# Designing a minibinder for a replication factor A related protein

The target is a replication factor A related protein from Methanobacteriaceae, possibly a single domain of it. The binding site spans several strands and their adjoining loops.

Target sequence: MKPEHRMDTISKLEEGAETPVTGRVMKISSPRTFTTRKGREGKLANVIIADDTGELRAVFWTENIKLLKKFREGDVIRIKDVNIRGGFGGRKEAHLMPRSTVEVLDPLEHHHHHH

Starting 94-residue binder: MTEEEYLLYFSDLFDEMFDLSDEIKKKPPSKKTDRVLSKFAYLGYQYYNQILAVEDVKKGRITKEERKALQKAMKKHEVSAKKVIKEMKEVLAE

The two are predicted to dock like this:
Amino acid sequence: MKPEHRMDTISKLEEGAETPVTGRVMKISSPRTFTTRKGREGKLANVIIADDTGELRAVFWTENIKLLKKFREGDVIRIKDVNIRGGFGGRKEAHLMPRSTVEVLDPLEHHHHHH
Amino acid sequence: MTEEEYLLYFSDLFDEMFDLSDEIKKKPPSKKTDRVLSKFAYLGYQYYNQILAVEDVKKGRITKEERKALQKAMKKHEVSAKKVIKEMKEVLAE
């Protein structure tokens, strides 16, 4: 048992918090691109993570897209330095910051395939 | 204003935020710069969602109630964008 890795549960996250979040990766959406009228390009990707209290949408912004290589669906990850935003319709969102990091805590089967 | 006209105006605001974000990224990273860049990223996510919603309007795939909620959200995000632009300028002035 490693309780020190469980700082807070998804259900306890409140809008405006700047906090680490932990959960199992349920879905990784492919990065999507948008452009502005001047041709400026932004990238984003949605990652759904879950614990036994709920689900959380983690939004990866352009500088964070490289972090998607560090984990796969089924992994338990901890994302440091996210900003919690309340979504309309009740879904919580965790928006990564430029210096957010990801740690894999409990890789599923993928660990055995990497050796 | 039509939803497409709201989207074009929001795109102009977002372009301004992009330019400001380039300057903010030149400053040493701090909690203050991280926060304003996070707000910028959030509004980028909302802009992307608005692009998708305007396509639904054009294709008639939106109810009257949903369209009204979209316009309310667009106005809210416009206000937020203007506040973030002001905040970005304040960060750059420090």

The site includes the target's aromatic F34 and W61, a basic stretch holding R37, K38 and R40, and a loop from L96 to R99. All structures and binding effects here are computed, not measured. Each design is compared with its parent, the best design so far. Mutations are always in the binder.

## D15->Y/G44->P

D15 hydrogen-bonds to target T36 and the backbone of R37 and K38, while G44 grazes target F34, L44 and W61. Does this pair leave predicted binding better or worse?

Result: Far worse. No reliable complex emerges. Tyrosine may disrupt the hydrogen bonds, and proline may distort helix 2.

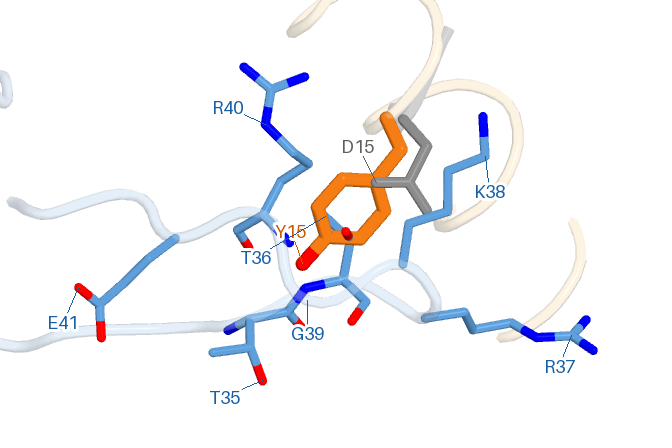
D15->Y laid onto the parent's pose near target T36, R37 and K38, with the old side chain gray, the new one orange and target residues blue. Here and below, any dashes link polar atoms that lie close in one sampled model; the text follows the consensus of the predictions, so the two can differ.

## F18->L/D34->S

F18 rests against target T36, R40 and E41, and D34 forms a salt bridge with target R99. Do these mutations weaken the modelled interaction?

Result: Yes, greatly. The binder's placement becomes uncertain. Either the lost aromatic surface or the lost charge could be responsible.

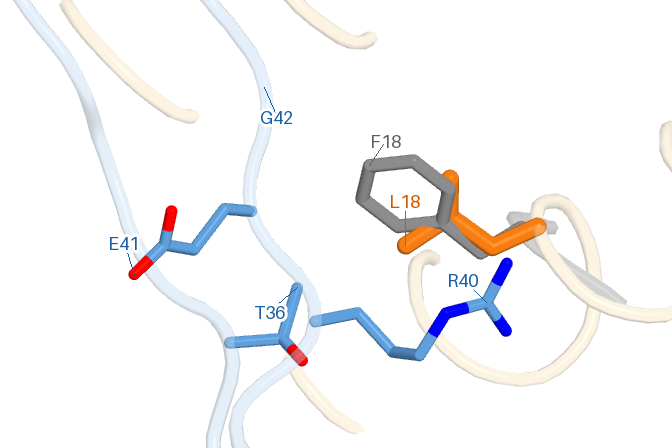
F18->L beside target T36, R40 and E41.

## F18->K/D34->S

The same contacts are at stake, now with lysine at position 18. Can you tell whether predicted binding gets worse or better?

Result: Much worse, most likely. Again there is no dependable pose. Lysine may be unwelcome beside target R40, but the shared D34->S prevents assigning blame yet.

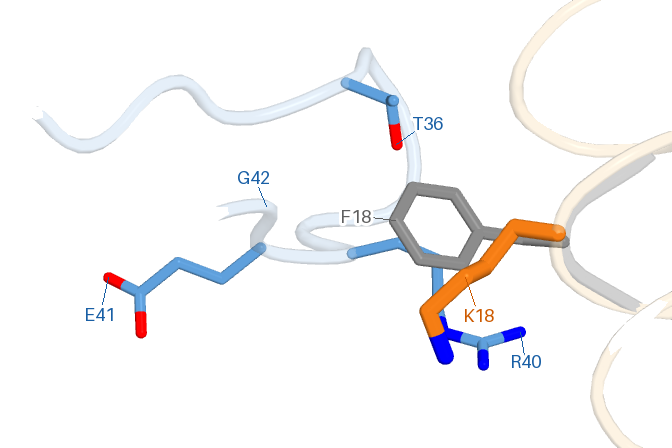
F18->K laid onto the parent's pose near target T36, R40 and E41.

## K25->Q/Y45->T

K25 pairs with target E63. Y45 lies against target L44, V59 and H95 and hydrogen-bonds to R57. Is binding predicted to be better or worse?

Result: Worse. Q25 hardly reaches E63, T45 keeps only V59 and H95, and binder S38 leaves target M97. Lost charge pairing and reduced coverage of the strands may both matter.

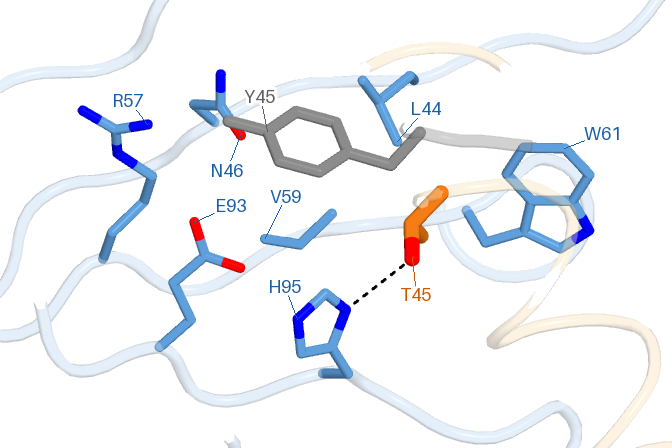
Y45->T among target L44, R57, V59 and H95.

## L8->E/D19->E

L8 leans on target R37, and D19 forms salt bridges with target K38 and R40. Do the glutamates weaken the computed interaction?

Result: No, it is essentially unaffected, and the parent stays. E8 only brushes R37, E19 keeps the K38 bridge, and binder F14 gains contact with target T36. The bridge from position 19 to R40 appears dispensable.

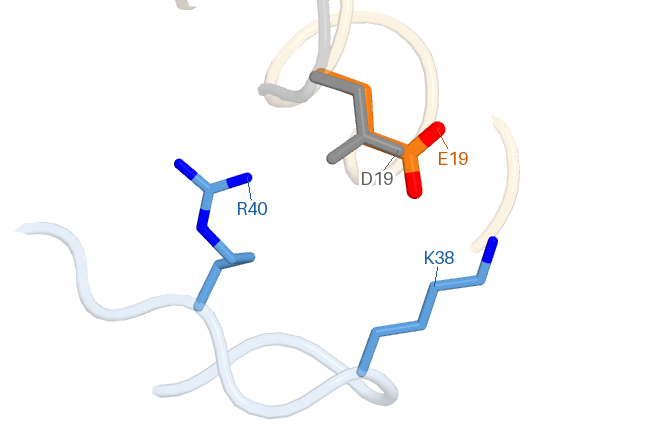
D19->E near target K38 and R40.

## A41->G/Q50->N

A41 sits against target W61, whereas Q50 has no lasting target contact. Would you expect binding to get worse or better?

Result: Better, by prediction, and this becomes the parent. G41 scarcely meets W61, and N50 stays off the target. Binder D15 loses its bond to the target's R37 backbone, and D34 its bridge to R99. These contacts do not explain the gain, and neither mutation can claim it alone.

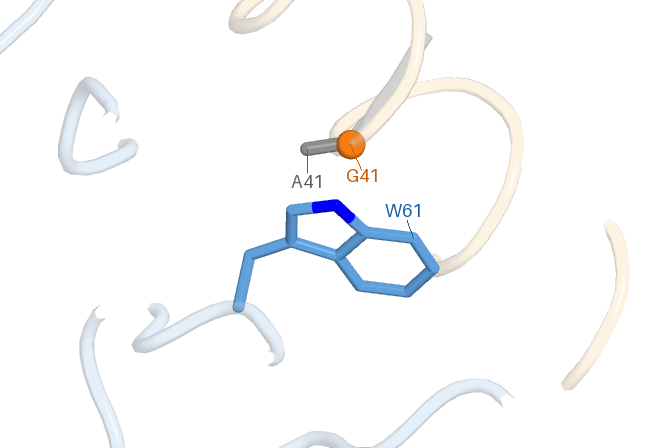
A41->G beside target W61.

## D15->E/R35->K

D15 now hydrogen-bonds to target T36 and the K38 backbone, and R35 forms a salt bridge with target E18. Do these charge-preserving swaps leave modelled binding better or worse?

Result: Far worse. E15 keeps those bonds and adds the R37 backbone, but K35 lets go of E18 and binder S11 loses R37. Renewed contacts from binder F14 to target W61 and D34 to R99 do not compensate. Side-chain length and shape may matter beyond charge.

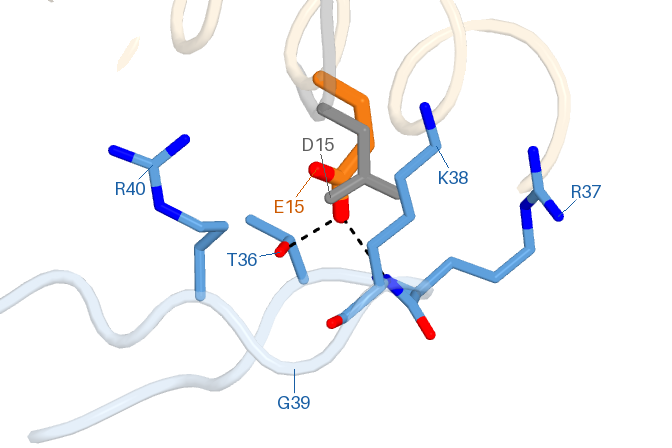
D15->E near target T36, R37 and K38.

## L37->V/I51->W

L37 touches target P98, and I51 touches target F34. Do these mutations weaken the predicted interaction?

Result: Yes, they weaken it. V37 retains P98, but W51 makes no steady contact. Binder K25 loses its packing against target E63, although D34 regains its R99 bridge. Tryptophan may fit poorly, and valine is less suited to a helix than leucine.

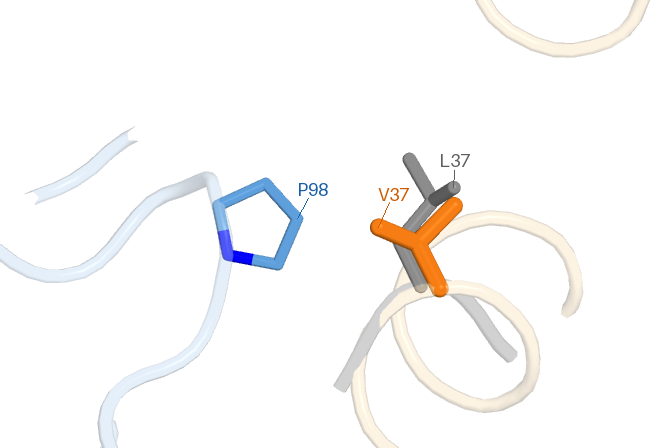
L37->V beside target P98.

## S38->G/V79->K

S38 lies against target M97, while V79, in helix 3, makes no steady target contact. Can you say whether computed binding gets worse or better?

Result: Better, most likely, and both mutations are carried forward. G38 skims M97 and P98, and K79 remains off the interface. Glycine might give the target loop room, or lysine might suit the binder's own surface, but the contacts settle neither idea.

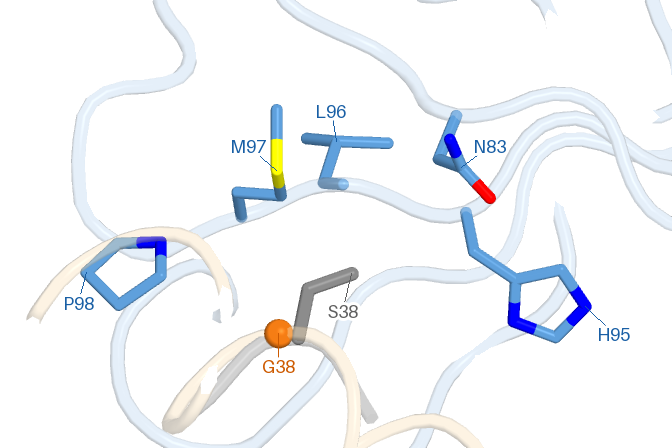
S38->G near target M97 and P98.

## D15->E/G41->A

D15 holds target T36 and K38, and G41 lies just within reach of target W61. Is the variant predicted to bind better or worse?

Result: Far worse. A41 regains W61 and E15 adds the R37 backbone. Binder S11 trades its backbone bond to R37 for another hydrogen bond to that residue, F40 loses target W61, and Y45 loses packing against E93. Glutamate's extra length is again a suspect, though restoring alanine may also cost something.

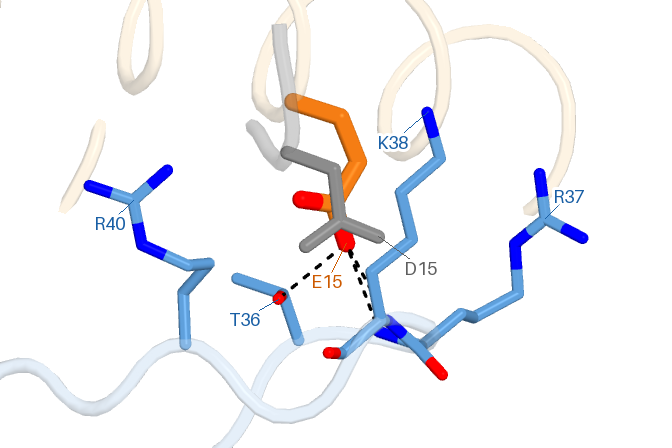
D15->E beside target T36, R37 and K38.

## K39->W/Y42->N

K39 grazes target R85, and Y42 lies against target R85 and H95. Does this pair weaken the modelled interaction?

Result: Yes, it does. W39 only brushes N83 and R85. N42 hydrogen-bonds to H95 but gives up R85, suggesting that a small polar group cannot replace the ring's broad contact.

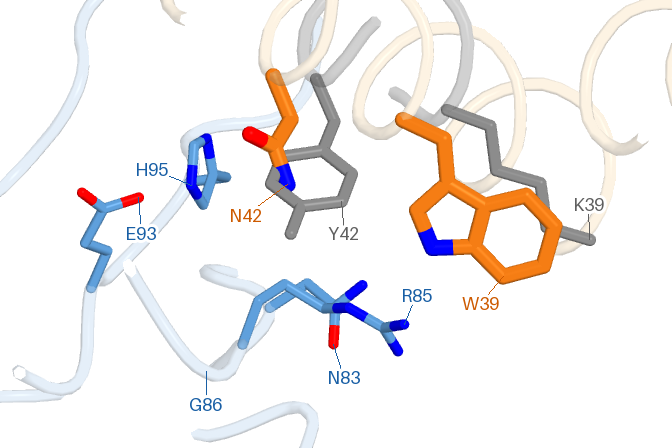
Y42->N and K39->W near target N83, R85 and H95.

## D15->E/G44->S

D15 bonds to target T36 and K38, and G44 began close to target F34, L44 and W61. Would you expect binding to get worse or better?

Result: Much worse, by prediction. No convincing pose is found. D15->E has now fared badly with three different partners, which implicates it without isolating it. Serine may also crowd position 44.

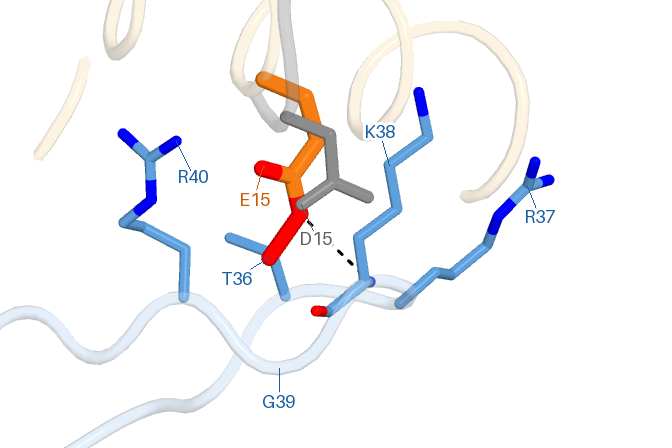
D15->E near target T36, K38 and R40.

## F14->M/F40->M

F14 contacts target F34, and F40 contacts target W61. Do the methionines leave computed binding better or worse?

Result: Better, making this the new parent. M14 lightly touches F34 and T36, and M40 lightly touches W61. Binder Y45 gains target N46 and loses a hydrogen bond to E93. Flexible side chains may let the helices settle around the target's rings, though neither mutation is tested alone.

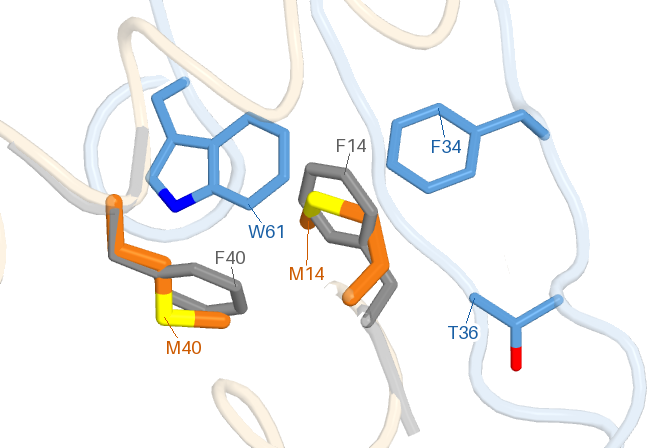
F14->M and F40->M near target F34, T36 and W61.

## L8->E/D34->S

L8 meets target R37. D34 now rests against target P98 and R99 and hydrogen-bonds to the R99 backbone. Do these mutations weaken the predicted interaction?

Result: No, it is essentially unchanged, and the parent is kept. E8 still contacts R37, and S34 preserves the backbone bond. This tolerance suggests that losing F18 drove the earlier setbacks involving D34->S, although the parent has since changed.

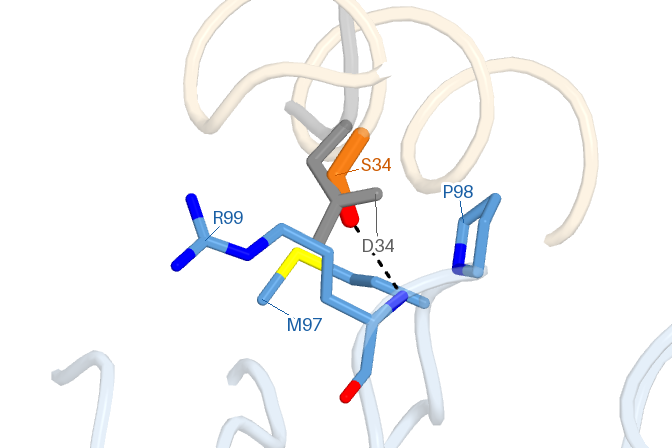
D34->S beside target P98 and R99.

## D15->P/L37->F

D15 hydrogen-bonds to target T36 and K38, and L37 sits against target P98. Can you tell whether modelled binding gets worse or better?

Result: Far worse, most likely. The binder has no trustworthy placement. Proline removes the carboxylate and probably disturbs helix 1, while phenylalanine may crowd P98.

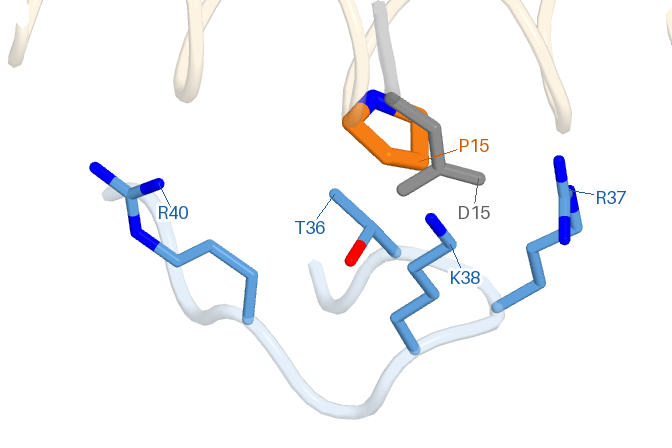
D15->P near target T36, R37 and K38.

## D19->Y/S30->D

D19 bridges to target K38 and R40, and S30, in a loop, grazes target R99. Is predicted binding better or worse?

Result: Neither; it looks about equal, so the parent stands. Y19 loses the bridges and hardly meets R40, while D30 makes a hydrogen bond to R99 involving backbone. Either the changes offset each other or both matter little.

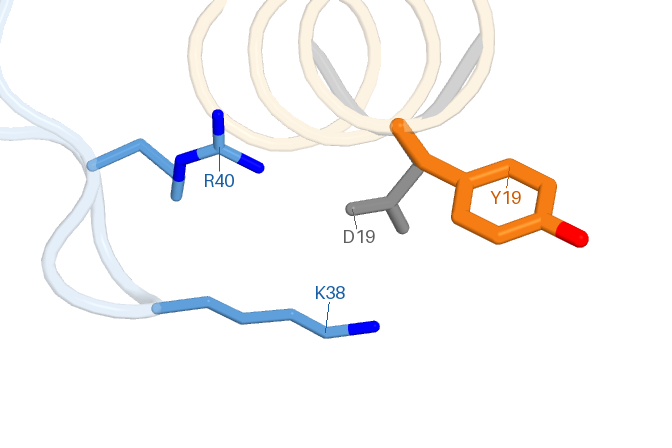
D19->Y near target K38 and R40.

## The final design

The best design carries F14->M/S38->G/F40->M/A41->G/Q50->N/V79->K. It is predicted to bind far better than the start, with a confidently modelled interface.

Final sequence: MTEEEYLLYFSDLMDEMFDLSDEIKKKPPSKKTDRVLGKMGYLGYQYYNNILAVEDVKKGRITKEERKALQKAMKKHEKSAKKVIKEMKEVLAE

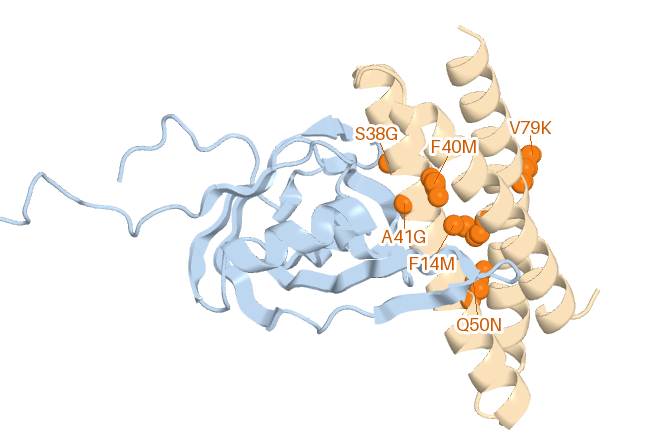
The final complex, with the target pale blue, the binder pale orange and side chains that differ from the start as orange spheres.

## What this target wants

Because mutations came in pairs, the preferences at single positions are inferences. On binder helix 1, the predictions favor a short acidic D15 against target T36 and K38, and an aromatic F18 reaching target F34, T36, R40, E41 and W61. Every design replacing either fares far worse. Binder D12, D19 and D22 complement the target's basic stretch, and K25 pairs with target E63.

On helix 2, the predictions favor tyrosines at 42 and 45 across the strands around target H95, R35 opposite target E18, and leucine at 37 against target P98. Binder Y47 and Y48 also cover target F34, but are untested. Flexible methionines at 14 and 40 and glycines at 38, 41 and 44 accompany the best predicted binding, while positions 8, 19, 30 and 34 tolerate the substitutions tried.

The predictions argue against helix prolines, lengthening D15, shrinking the aromatics at 18, 42 and 45, and assuming that a bulkier residue or an extra contact will help.